A nanobody against an archaeal acylphosphatase

The starting design is a 118-residue nanobody that meets its target, an archaeal acylphosphatase, with its three CDR loops and part of its framework. Both chains are numbered sequentially, without an antibody scheme.

Target: MQCNVKLYGIVQGVGFRERTRRMAKSLNLKGWVKNMKDGSVEAMIQGDPDSVEKLIQYCTSEIPNALVTDVKKRYVVEEEFDNFKIIK

Starting nanobody: QVQLVESGGGLVQAGGSLRLSCAASGSSNIIDKAGWYRQAPGKERELVAAILGPDGTTYYADSVKGRFTISRDNAKNTVYLQMNSLKPEDTAVYYCAALLPGFFRVYWGQGTQVTVSS

Modelled complex:
Amino acid sequence: MQCNVKLYGIVQGVGFRERTRRMAKSLNLKGWVKNMKDGSVEAMIQGDPDSVEKLIQYCTSEIPNALVTDVKKRYVVEEEFDNFKIIK
Amino acid sequence: QVQLVESGGGLVQAGGSLRLSCAASGSSNIIDKAGWYRQAPGKERELVAAILGPDGTTYYADSVKGRFTISRDNAKNTVYLQMNSLKPEDTAVYYCAALLPGFFRVYWGQGTQVTVSS
Repeated sequence: MQCNVKLYGIVQGVGFRERTRRMAKSLNLKGWVKNMKDGSVEAMIQGDPDSVEKLIQYCTSEIPNALVTDVKKRYVVEEEFDNFKIIK
Repeated sequence: QVQLVESGGGLVQAGGSLRLSCAASGSSNIIDKAGWYRQAPGKERELVAAILGPDGTTYYADSVKGRFTISRDNAKNTVYLQMNSLKPEDTAVYYCAALLPGFFRVYWGQGTQVTVSS
């Protein structure tokens, strides 16, 4: 399964991308996470469907000092990923 | 189920003060994180202030720093926005957003109108 996720709120400057990457690796997920110019965070998440959902829930509600107020999900065709990266 | 009810809005003269309340009901869990947003006519909803966790870390938009204070009363499961030195540009509908433990999205209130006259 592969899901593109856009997360809005207080999501930049709070360690969001690194916490997302660490949780993604613990769940054996591939893809990337990136800060966007509009202040949102975008992630591409590939892996086991239950693990993808767990990562989305973690990002939405469990990252310290973040407040996610809107989440937009789009399920997409799988690409080739070998790790989970932070994109700058 | 979970409901957020805002109150405390109204009409006030510039330089005045208002205190907004956002009370959570329909859950035994205490609000984890909360924010106040506002939307003026023809503008997008903007974040004003937030309480970001149990350690009391707060956020304020630059336009309200030093004038607005966010706080909470866990016994009442309520979040407050104290608004001092109000300006006409603070006129908007103010919305509460709150995250409760065990829920995977924020809940939004219905909004309360704040009008600041010059």

In CDR1, K33 hydrogen-bonds to the target's backbone at I63 and A66. CDR3 lays L99 and F104 against the target's helical S61 and Q57. The nanobody's Y37, V106 and W108 gather around T69 on a target strand, while its L47, Y59 and L52 cover target loop residues I10 and N65.

All structures here are computed, and every verdict on binding is calculated from them, not measured. Each mutant is built on and compared with the best design so far, the reference.

We begin with G35A/F104R. G35 in CDR1 grazes the target's L67, and F104 rests on its Q57. This mutant is predicted to bind more tightly and becomes the reference. A35 still only grazes L67, but R104 hydrogen-bonds to Q57 through both backbone and side chain, and the binder's V106 gains contact with L67. Arginine plausibly suits a glutamine better than phenylalanine does, though the changes are not separated.

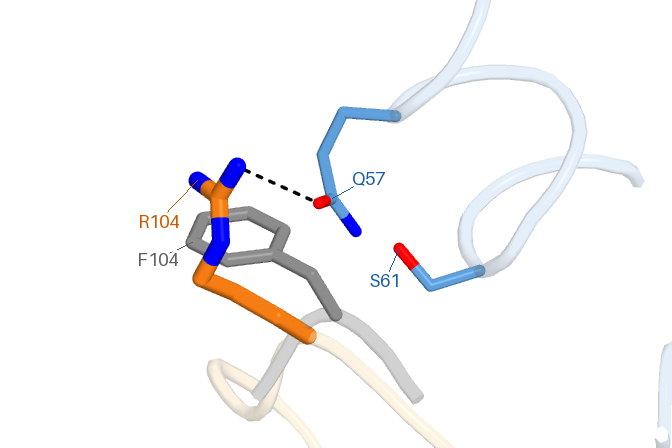
F104R beside target Q57 and S61, with the old side chain gray, the new one orange and target residues blue. Only one of the repeated predictions is pictured each time, with dashes for its possible hydrogen bonds; only those that persist from model to model count as bonds in the text.

A35L/R104Y enlarges the alanine near target L67 and replaces the arginine bonded to Q57. The result is a far poorer predicted binder, with no reliable placement on the target. Crowding at 35 or the loss of arginine could each be responsible.

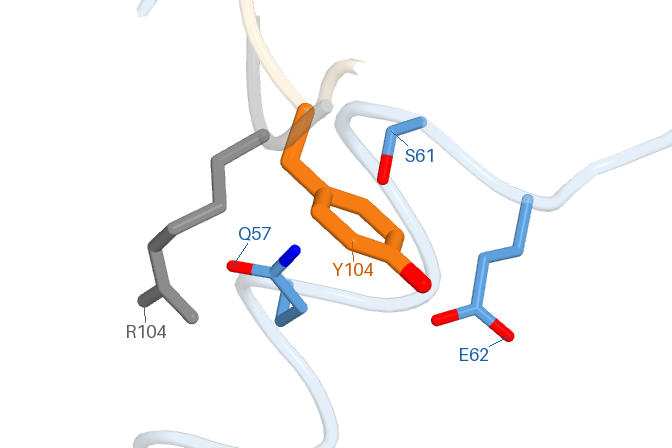
R104Y with target Q57, S61 and E62.

R104Y/V106G pairs the same tyrosine with removal of the valine lying on target L67 and T69. Predicted binding is much weaker, and no dependable pose emerges. Tyrosine is again a suspect, but glycine may also loosen CDR3.

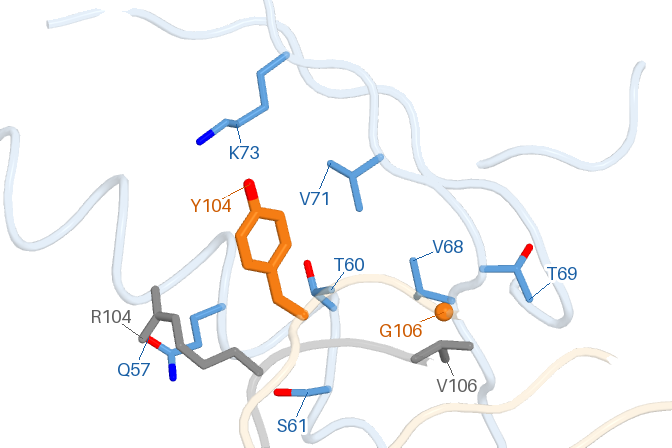
R104Y/V106G with target Q57, T60, S61 and V68, T69, V71 and K73.

In D55Y/R104K, the CDR2 aspartate brushing target N65 changes along with Q57's arginine partner. Predicted binding is about the same, so the reference stays. Y55 finds no lasting contact. K104 keeps the packing and backbone bond to Q57 without the side-chain bond, suggesting that a long, positive residue matters more than that particular bond.

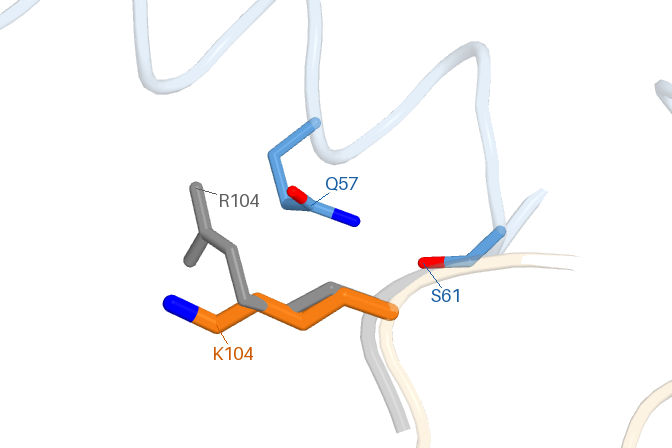
R104K near target Q57 and S61.

F103L/V106A shrinks two CDR3 residues, one skimming target S61 and the other packed on L67 and T69. This is a better predicted binder, and both changes carry forward. L103 still skims S61, and A106 only lightly touches L67, V68 and T69, but the binder's W108 gains a hydrogen bond to T69's backbone. The smaller residue at 106 may let the tryptophan settle against the strand, although L103 could contribute.

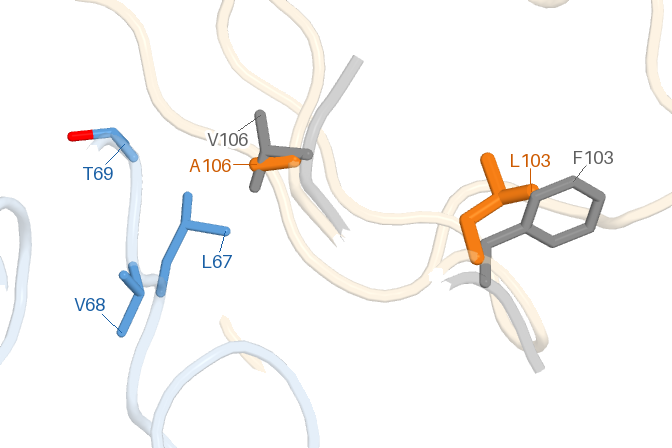
The F103L/V106A mutant at target L67, V68 and T69.

A34L/R104S alters a CDR1 alanine that barely reaches target L67, plus the arginine on Q57. The mutant is predicted to bind far more weakly and has no convincing pose. Serine may be too short to replace arginine, or leucine may disturb CDR1.

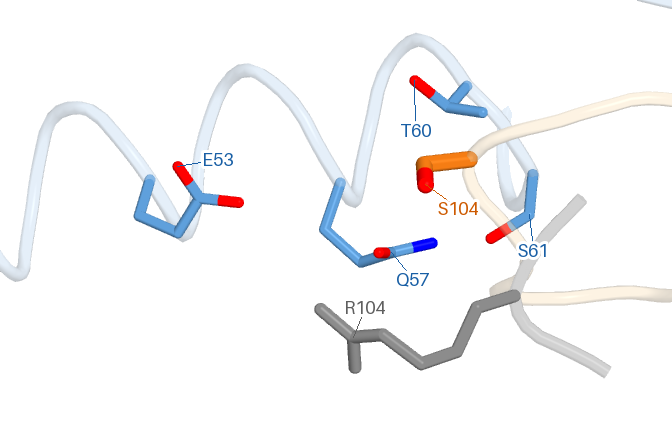
R104S, laid onto the earlier design's pose, with target E53, Q57, T60 and S61.

L99R changes the CDR3 leucine resting on target S61. Predicted binding becomes much weaker. Yet R99 hydrogen-bonds to the target backbone at T60 and V68 and packs on T60, S61 and L67, while A106 closes on T69. Meanwhile, R104 loses its backbone bond to Q57, and W108 its bond to T69. The new arginine apparently makes its contacts at the expense of more valuable ones.

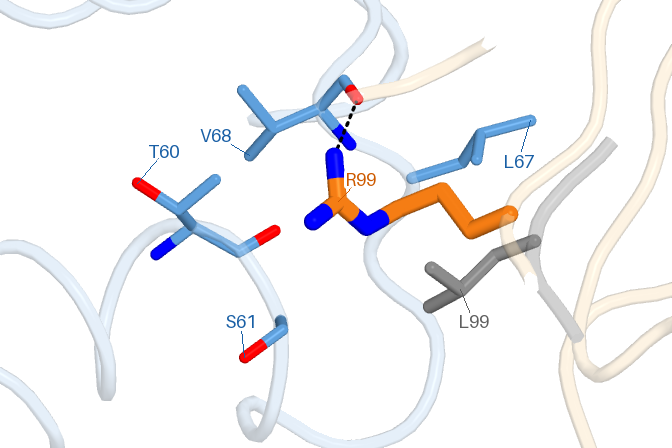
L99R among target T60, S61, L67 and V68.

L52M/R104L swaps the CDR2 leucine, now touching target I10 and N65, and the arginine at Q57. It is a much poorer predicted binder, with no trustworthy pose. Leucine at 104 offers no charge or side-chain hydrogen bond, a likely cost, but methionine's share is unknown.

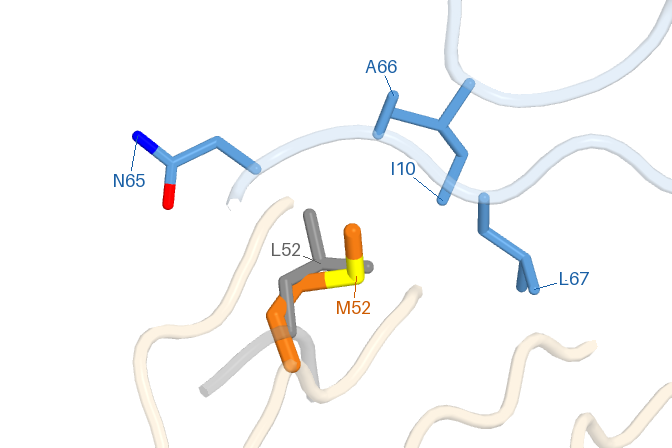
L52M with target I10, N65, A66 and L67.

A106F puts a ring in place of the alanine lightly touching target L67, V68 and T69. This change alone makes predicted binding far weaker and leaves the pose uncertain. The space against the strand probably cannot hold an aromatic group.

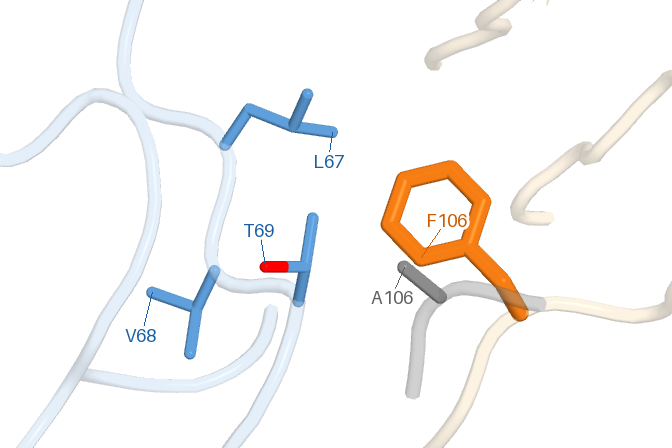
A106F facing target L67, V68 and T69.

K33M/A34W replaces the lysine bonded to the target backbone at I63 and A66, and the neighboring alanine near L67. The pair is predicted to bind more weakly. The nanobody sits differently, with M33 on target I10, L67 and T69 and W34 making no persistent contact. Methionine cannot donate lysine's hydrogen bonds, which may free the nanobody to shift, though tryptophan's bulk could also move it.

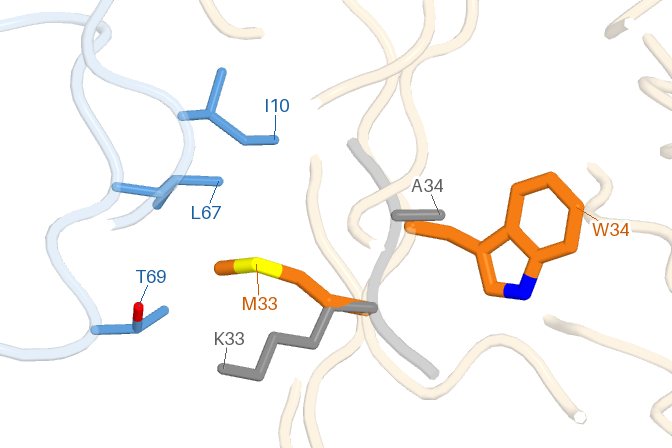
K33M/A34W with target I10, L67 and T69, the old binder laid onto the new pose.

R104L/A106W changes both Q57's partner and the alanine beside target residues L67 to T69. A far poorer predicted binder results, without a credible pose. Either change could suffice, since one removes the positive charge and the other is bulkier still than phenylalanine.

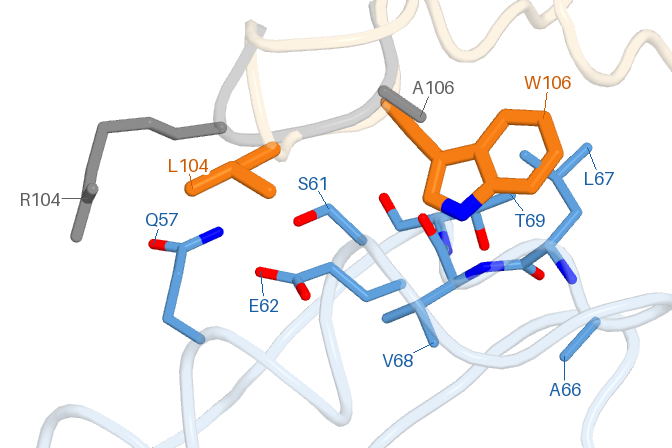
R104L/A106W, laid onto the earlier design's pose, with target Q57, S61, E62 and A66 through T69.

K33Y/A97G takes the lysine bonded to target I63 and A66 together with a CDR3 alanine grazing L67 and T69. This mutant is predicted to bind much more weakly, and its placement is unclear. Tyrosine may be unable to bridge those backbone carbonyls as lysine does, and glycine may unsettle the base of CDR3.

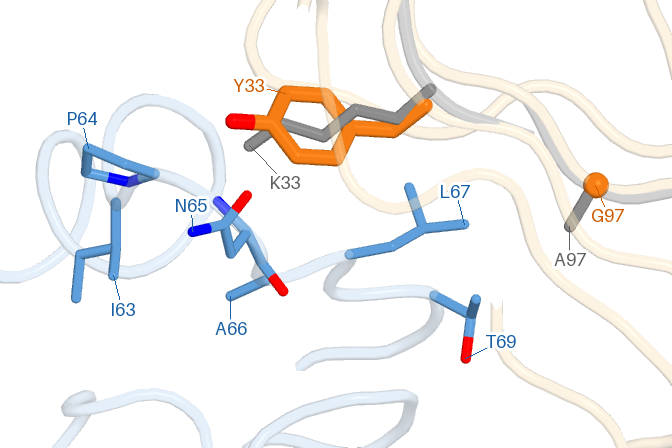
K33Y/A97G, laid onto the earlier design's pose, with target I63 through L67 and T69.

L103P/R104H alters the leucine skimming target S61 and the adjacent arginine on Q57. Predicted binding is weaker. P103 has no steady contact, and A106 moves against T69. H104 still packs on Q57 but no longer hydrogen-bonds to it, its backbone bonding to target T60 instead. Proline's rigidity or the shorter, mostly neutral histidine may have shifted the loop.

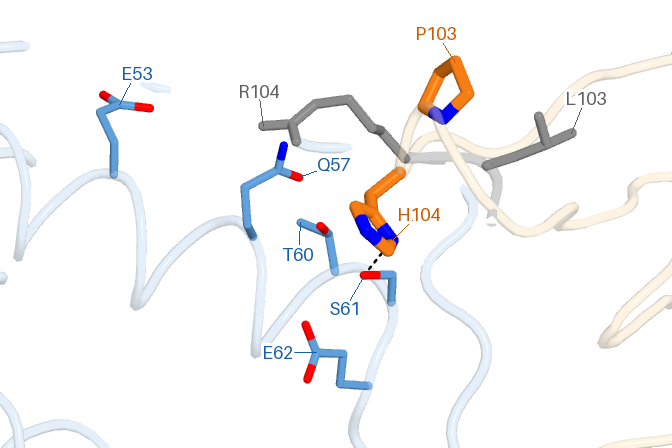
L103P/R104H with target E53, Q57, T60, S61 and E62.

A34Y changes only the CDR1 alanine at the edge of target L67. It gives a much poorer predicted binder with no well-defined pose. Since alanine hardly touches the target, larger residues here may disrupt the nanobody's own packing. The contacts do not explain why the tryptophan mutant suffered less.

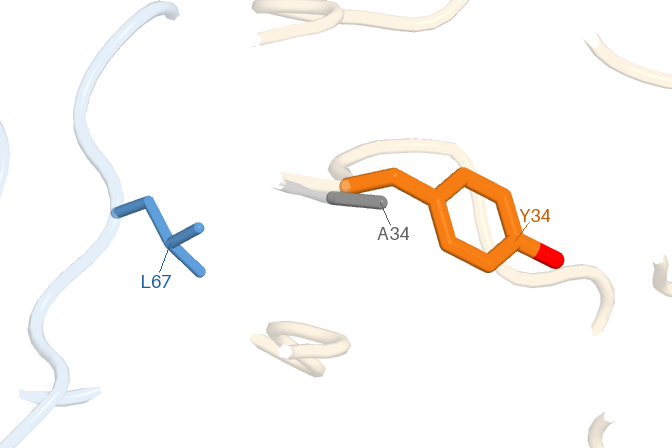
A34Y, laid onto the earlier design's pose, near target L67.

A35V/L103Q changes two light contacts, the alanine by target I10 and L67 and the leucine by S61. Predicted binding is far weaker. V35 does pack on I10 and L67, the binder's K33 gains contact with L67, and Q103 still skims S61. These contacts do not account for the loss, though the earlier leucine mutant also hints that position 35 has little room.

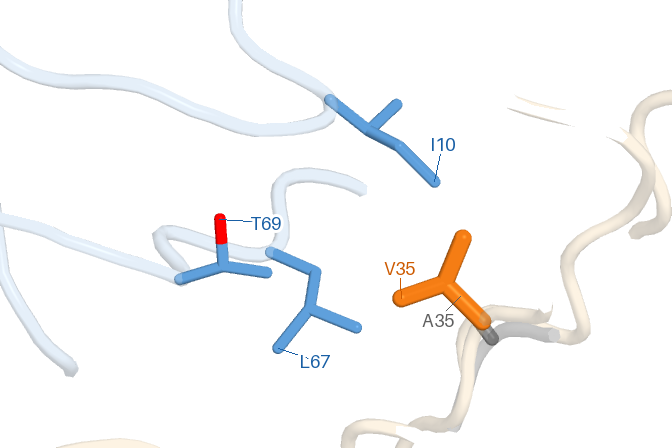
A35V with target I10, L67 and T69.

P101R replaces a CDR3 proline that has no consistent contact with the target. The mutant is predicted to bind far more tightly and becomes the reference. R101 makes no consistent contact either, so direct interactions do not explain the gain. Removing proline may relax the loop, or the added charge may help at a distance.

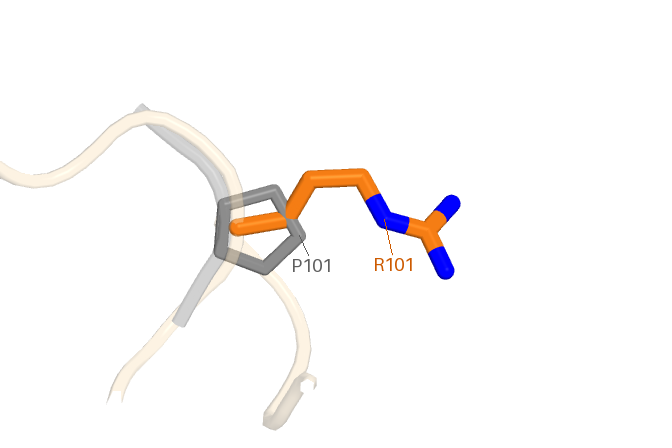
P101R, with no target residue close enough to be drawn.

The best design overall is therefore G35A/P101R/F103L/F104R/V106A. Its modelled interface is confident, and it is predicted to bind far more tightly than the start.

Final nanobody: QVQLVESGGGLVQAGGSLRLSCAASGSSNIIDKAAWYRQAPGKERELVAAILGPDGTTYYADSVKGRFTISRDNAKNTVYLQMNSLKPEDTAVYYCAALLRGLRRAYWGQGTQVTVSS

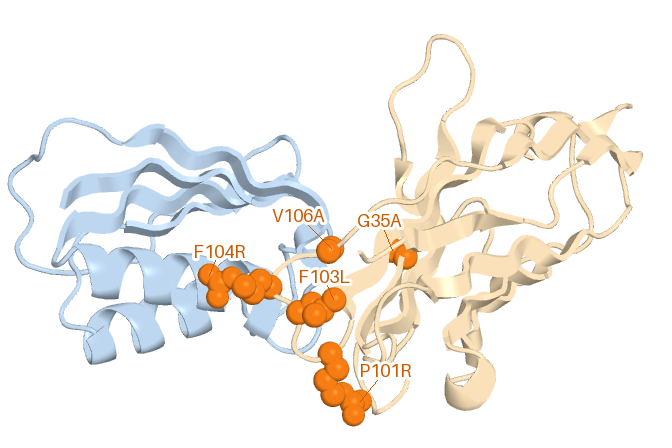
The whole final complex, with the target pale blue, the binder pale orange and side chains that differ from the start as orange spheres.

What does this target want from a binder? The predictions favor lysine at 33 for the backbone of target I63 and A66, and a long, positive residue at 104, arginine or lysine, for Q57. They favor Y37 and W108 on target T69, with alanine at 106 leaving room along the strand. Leucines at 47 and 52 cover target I10 and N65, and L99 covers S61, though Y37, L47 and W108 are never varied. Away from the contacts, arginine at 101 is clearly preferred to proline.

The predictions argue against aromatic bulk at 34 or 106 and arginine at 99. Less certainly, because those changes come in pairs, they discourage anything larger than alanine at 35 and uncharged residues at 33 or 104. Above all, they favor preserving the backbone hydrogen bonds that hold this pose over adding contacts that displace them.